User: The target is an archaeal protein, the cytotoxic translational repressor of a toxin-antitoxin stability system, and the binder is a nanobody.

Target sequence: MSYNVLIAADAREYVSVLDEKSTRIVKENLRKLADDPYPRPKSGSGDQEKVVVDGEEIYRLHIGRTHTAFYDVLEGENEVRVVEIMDIDEAHRRYD

Starting nanobody: EVQLVESGGGLVQAGGSLRLSCVASGIIKELSLLAWYRQPPGNERDWVATIMLDFTIYADSVKGRFTVSRDNAKNTLYLQMNSLEPEDTATYYCWDQDRRIWGQGTLVTVSS

Backbone model:
Amino acid sequence: MSYNVLIAADAREYVSVLDEKSTRIVKENLRKLADDPYPRPKSGSGDQEKVVVDGEEIYRLHIGRTHTAFYDVLEGENEVRVVEIMDIDEAHRRYD
Amino acid sequence: EVQLVESGGGLVQAGGSLRLSCVASGIIKELSLLAWYRQPPGNERDWVATIMLDFTIYADSVKGRFTVSRDNAKNTLYLQMNSLEPEDTATYYCWDQDRRIWGQGTLVTVSS
Repeated sequence: MSYNVLIAADAREYVSVLDEKSTRIVKENLRKLADDPYPRPKSGSGDQEKVVVDGEEIYRLHIGRTHTAFYDVLEGENEVRVVEIMDIDEAHRRYD
Repeated sequence: EVQLVESGGGLVQAGGSLRLSCVASGIIKELSLLAWYRQPPGNERDWVATIMLDFTIYADSVKGRFTVSRDNAKNTLYLQMNSLEPEDTATYYCWDQDRRIWGQGTLVTVSS
């Protein structure tokens, strides 16, 4: 089962300014969304979760201890749409 | 208005290789997200591969056999297809996420 991962322009800009190590880690984690974008409590890694942001359900992916990606899954299109990527401190300030 | 034009399709025997090109008539930004899709005869369009800068992802069915790449100086996206199988027979389309445009397609036929 494969999903295309569509990355919003702002999220692409975030990745474009990271150092080489951080870029590699983010890319590796985003590739996992193509294989399985859903949280799996028993068999998953525990880094994906469904959350409520401003009254709407969205998915969150923790990438290492420093980055967080927010994404939607459009099952009818077999697409994952990464809407934002930010550092974990910014994510806490905006969504917690 | 930007157009995408695919080329390089043709008839090839199983196990063979082809290289597809997608040339954009306008500027493709360095951060553009570009993709290859394919539509097998009588079926829906399926995602094949995506590229943004050097970030690449592939559908499971083509992983290890296909390589997507781009040449920014030529506004061109490539798909190198190796170890082709009859199941790879399809019209191949390139896609620009920002502009939401498709190319016209190039037909690849893989014979057994």

How does this design sit on the target?

Expert: The structures and binding outcomes here are computed predictions, not measurements. Numbering runs sequentially along each chain, without an antibody scheme.

In the binder's CDR1 loop, L31 and L33 lie around target R12, which also forms a salt bridge with D98 of CDR3. CDR2 sets D54, F55 and I57 against the target helix carrying K27 and R31. From the framework, Y37 and W47 hydrogen-bond to N4 on a target strand, and K63 pairs with target D35. This design is the current lead.

User: What does D98E do to the binder, given that D98 pairs with target R12?

Expert: Predicted binding is weaker. The mutant has no reliable pose, so its contacts are unknown. Glutamate keeps the charge, but its extra carbon may misplace the carboxylate.

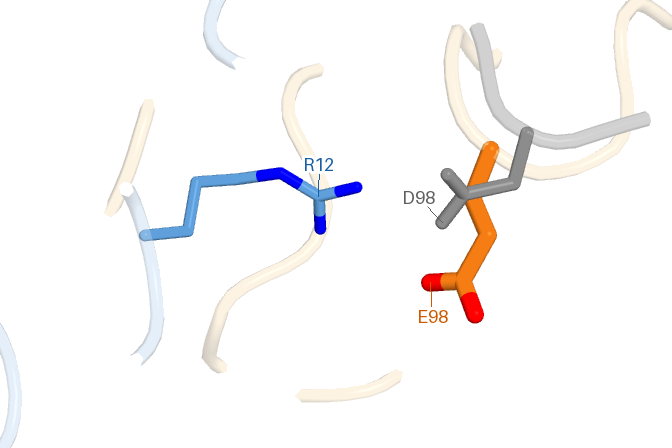
D98E beside target R12, with the old side chain gray, the new one orange and target residues blue. Each close-up shows one of several predicted models, with close polar atoms joined by dashes; the text follows the consensus of the predictions, so the two can differ.

User: Binder L33 rests against target L6, I7 and R12. What about L33E?

Expert: The modelled interaction gets much weaker, and the binder's placement is uncertain. Burying a charge beside hydrophobic residues probably costs more than the nearby arginine can repay.

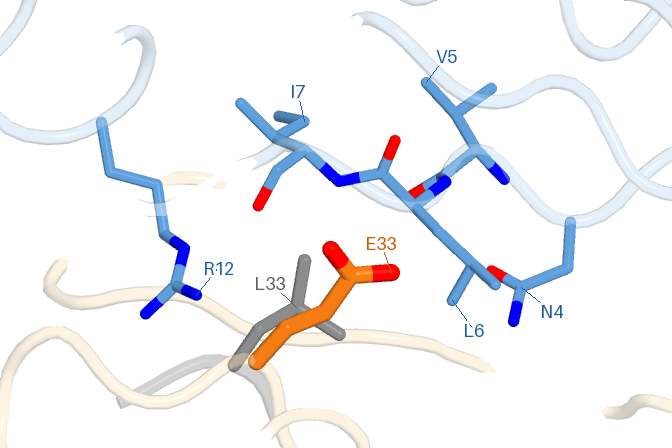
L33E overlaid on the earlier pose, with target L6, I7 and R12.

User: And D54N, where the binder's aspartate forms a salt bridge with target K27?

Expert: Predicted binding is far weaker, with no dependable pose. Asparagine is similar in size but neutral, which suggests that the charge matters in this design.

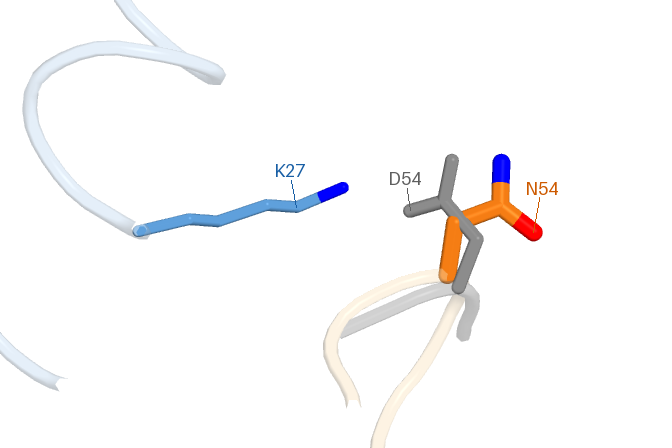
D54N superimposed on the earlier pose beside target K27.

User: What if D54P replaces that same partner of target K27?

Expert: This also makes the modelled interaction much weaker and leaves the contacts unresolved. Proline removes the charge and may distort the CDR2 backbone as well.

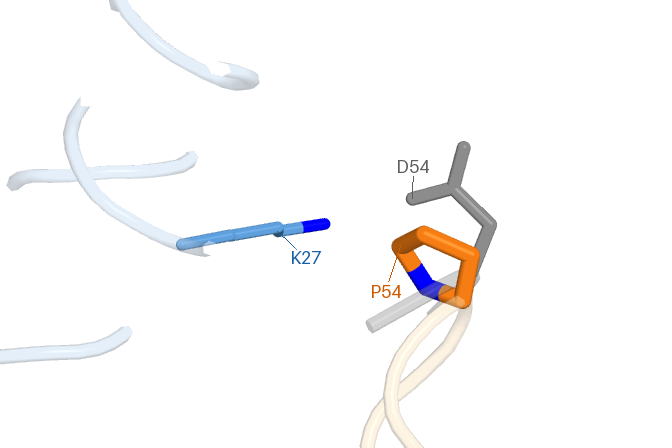
D54P shown with target K27.

User: Binder T50 hydrogen-bonds to target N4. How does T50S fare?

Expert: Binding is predicted to be far weaker, and no trustworthy arrangement emerges. Serine keeps the hydroxyl, so threonine's methyl may help orient it or support neighbouring side chains.

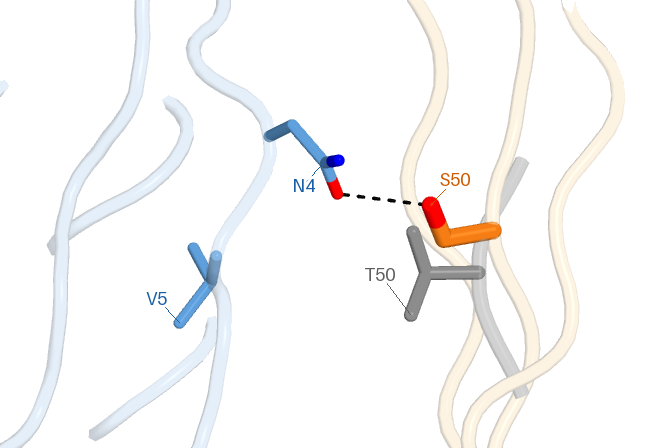
T50S next to target N4 and V5.

User: What about I57A, which shortens a binder side chain touching target V5 and R31?

Expert: The modelled interaction weakens sharply. The pose is uncertain, but alanine is probably too small to cover this patch.

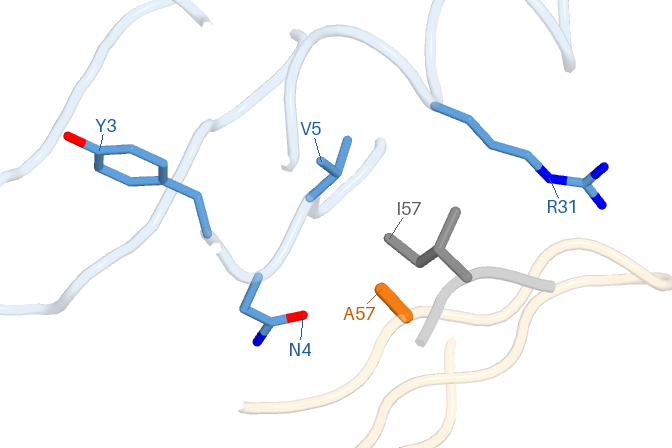
I57A with target Y3, N4, V5 and R31.

User: Back at the binder's salt bridge to target R12, what does D98Y do?

Expert: It gives much weaker predicted binding, without a settled pose. Taken with D98E, this suggests that the position suits a side chain both short and acidic.

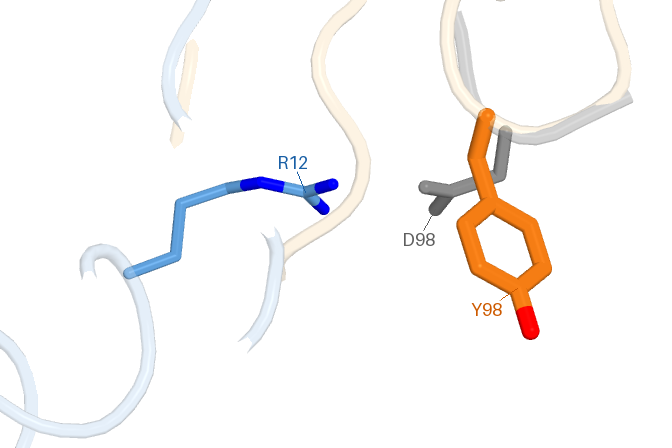
D98Y placed on the earlier pose near target R12.

User: And D54H, in place of the aspartate paired with target K27?

Expert: The modelled interaction gets far weaker, and the new contacts cannot be assigned. Histidine, asparagine and proline all lack the negative charge, the simplest explanation for their shared outcome.

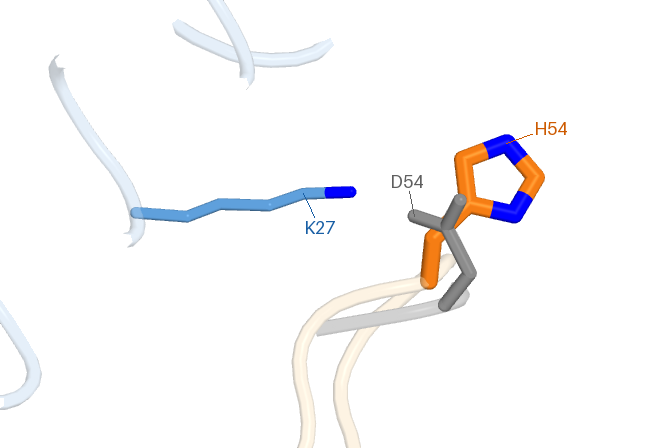
D54H overlaid on the earlier pose with target K27.

User: Binder S32 only grazes target R12. What happens with S32G?

Expert: Predicted binding is much weaker, with the placement in doubt. So slight a contact does not explain this, though glycine might make CDR1 too flexible.

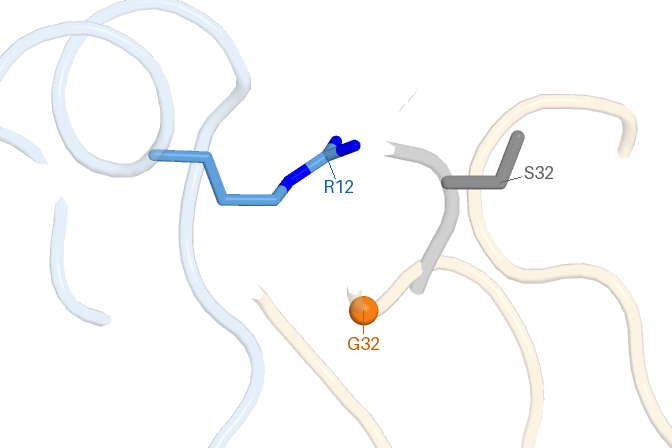
S32G superimposed on the earlier pose near target R12.

User: Binder F55 nestles among target I7, K27, L30 and R31. How about F55Y?

Expert: The modelled interaction becomes far weaker, and no pose is convincing. The added hydroxyl may lack room or a hydrogen-bond partner in this largely nonpolar site.

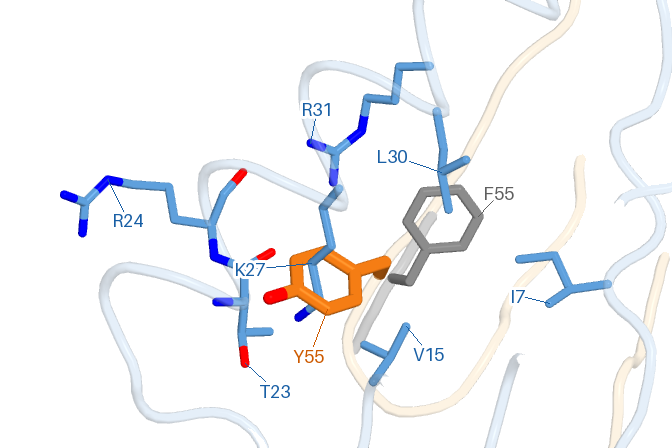
F55Y on the earlier pose, among target residues including I7, K27, L30 and R31.

User: And F55N, which removes the ring from that same site?

Expert: Again predicted binding is much weaker and the geometry unreliable. A small polar amide probably cannot replace phenylalanine's hydrophobic packing. The starting design remains the current lead.

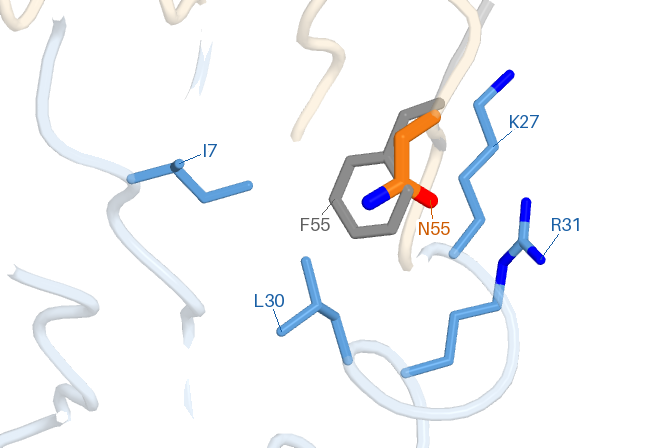
F55N laid over the earlier pose, with target I7, K27, L30 and R31.

User: Binder L31 touches target E13 and S16 and makes a backbone hydrogen bond to R12. What does L31I do?

Expert: Predicted binding is stronger, and this mutant becomes the current lead. I31 keeps the R12 bond and E13 contact but leaves S16. Elsewhere, binder M52 reaches target I7 and binder L53 reaches target V15, while some contacts go, including binder I57 with target R31. Isoleucine branches closer to the backbone, which may adjust how the loops settle on the hydrophobic surface.

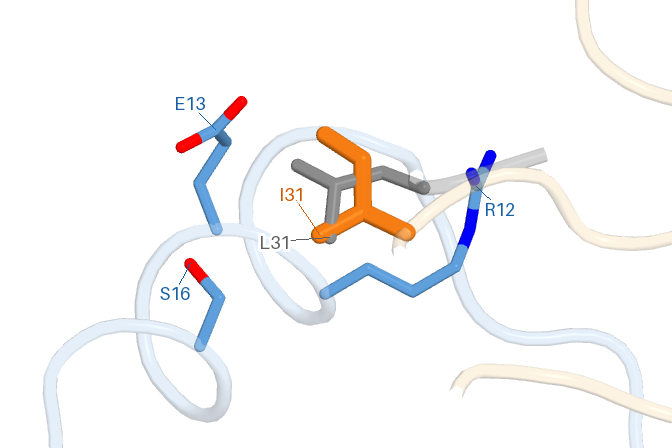
L31I with target R12, E13 and S16.

User: In the current lead, L53 touches target V15. What about L53W?

Expert: Predicted binding is about the same, so the mutation is not kept. W53 touches target I7, V15, K27 and L30, and binder M52 gains contacts too. However, binder I31 loses target R12 and E13, and binder L33 loses target L6. Gains in CDR2 seem to be offset in CDR1.

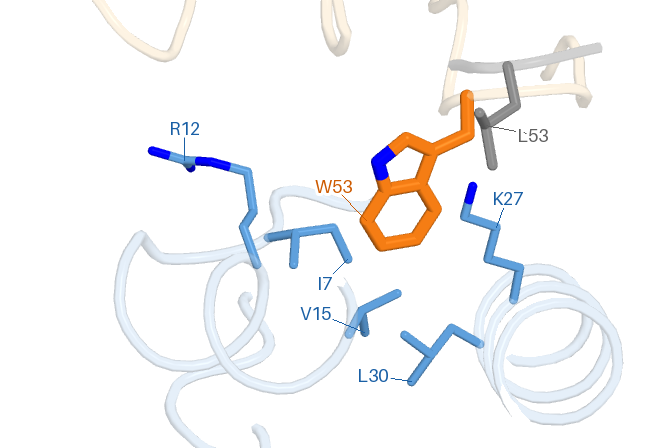
L53W with target I7, V15, K27 and L30, the old binder overlaid on the new pose.

User: What does L33W do, at the leucine lying against target L6, I7 and R12?

Expert: The modelled interaction gets weaker. The binder shifts, with W33 meeting target V5, I7, K27, L30 and R31. Binder E30 gains a salt bridge to target R24, but the hydrogen bonds from binder I31 to target R12 and binder T50 to target N4 disappear. Considering L33E too, this position seems to suit a nonpolar side chain of moderate size.

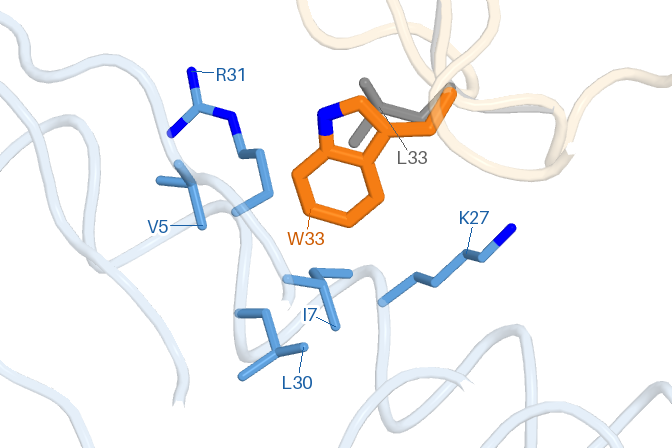
L33W with target V5, I7, K27, L30 and R31, the old binder superimposed on the new pose.

User: Binder I31 contacts target E13 and has that backbone bond to R12. How does I31Y compare?

Expert: It weakens predicted binding, so isoleucine stays. Y31 keeps the backbone bond but lies against target R12 and S16 instead of E13, and binder L53 loses target V15. Both leucine and tyrosine here touch S16 and leave that V15 contact unmade, so isoleucine may seat the neighbouring loop better.

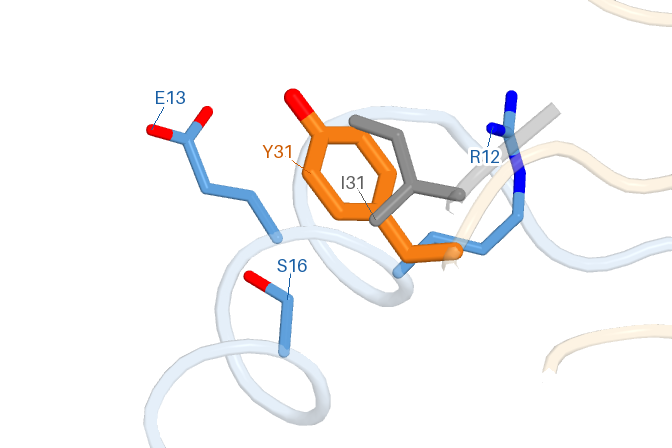
I31Y alongside target R12, E13 and S16.

User: Binder Q97 in CDR3 leans on target L6. What about Q97Y?

Expert: The modelled interaction gets stronger, and Q97Y joins L31I in the current lead. Y97 still touches L6 and adds a hydrogen bond to target N4, although binder Y37 loses its own bond there. Binder I57 also picks up target A34. Tyrosine plausibly suits this strand by offering a ring to the leucine and a hydroxyl to the asparagine.

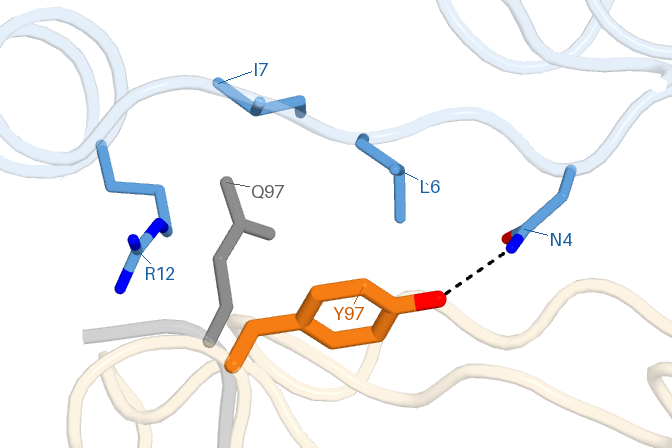
Q97Y with target N4, L6, I7 and R12.

User: And M52F, where the binder's methionine lies against target I7 and R12?

Expert: Predicted binding is essentially unchanged, and the current lead keeps methionine. F52 retains both contacts and adds target V15. Binder D54 regains its salt bridge to target K27, absent in the current lead, but binder L53 loses target R12, V15 and K27. The ring may simply redistribute contacts within CDR2.

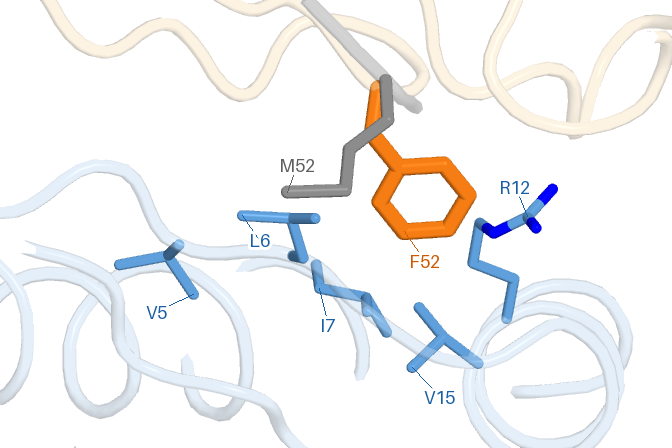
M52F near target I7, R12 and V15.

User: Binder I57 now touches target A34. What happens with I57F?

Expert: Binding is predicted to be stronger, making this mutant the current lead. F57 spans target V5, L30 and A34. The salt bridge from binder D54 to target K27 returns, and binder F55 gains target V15 while losing R31. Together with I57A, this suggests that the patch rewards a larger hydrophobic side chain.

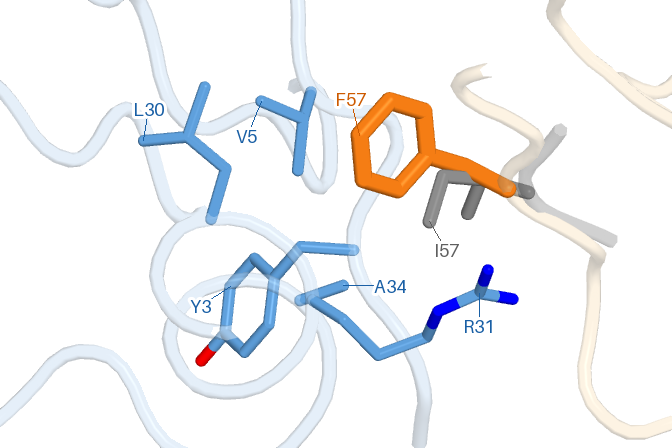
I57F among target Y3, V5, L30, R31 and A34.

User: Which design is best overall?

Expert: The one carrying L31I, I57F and Q97Y. Its predicted binding is far stronger than the starting design's, and its interface is modelled with confidence.

Final nanobody: EVQLVESGGGLVQAGGSLRLSCVASGIIKEISLLAWYRQPPGNERDWVATIMLDFTFYADSVKGRFTVSRDNAKNTLYLQMNSLEPEDTATYYCWDYDRRIWGQGTLVTVSS

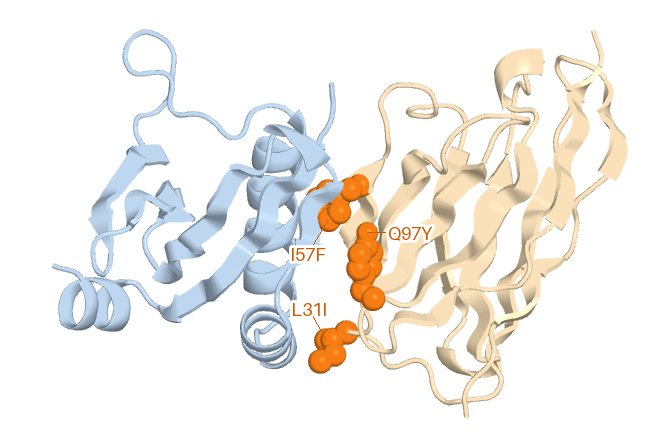
The whole final complex, with the target pale blue, the binder pale orange and the side chains changed by L31I, I57F and Q97Y as orange spheres.

User: What does this target want from a binder?

Expert: The predictions favor hydrophobic cover for target V5, I7, V15, L30 and A34, supplied mainly by phenylalanines at binder positions 55 and 57. They also favor isoleucine at 31, leucine at 33, and tyrosine at 97, which joins binder W47 and T50 in hydrogen bonding to target N4. Aspartates at binder 54 and 98 suit target K27 and R12, although the K27 salt bridge is not present in every model.

In the binder, the predictions argue against removing those charges, lengthening D98, adding polarity at 33 or 55, shrinking 32, 50 or 57, and putting large aromatics at 31 or 33. The aromatics tried at 52 and 53 bring no net predicted gain, so extra bulk appears useful only where its new contacts outweigh those it displaces.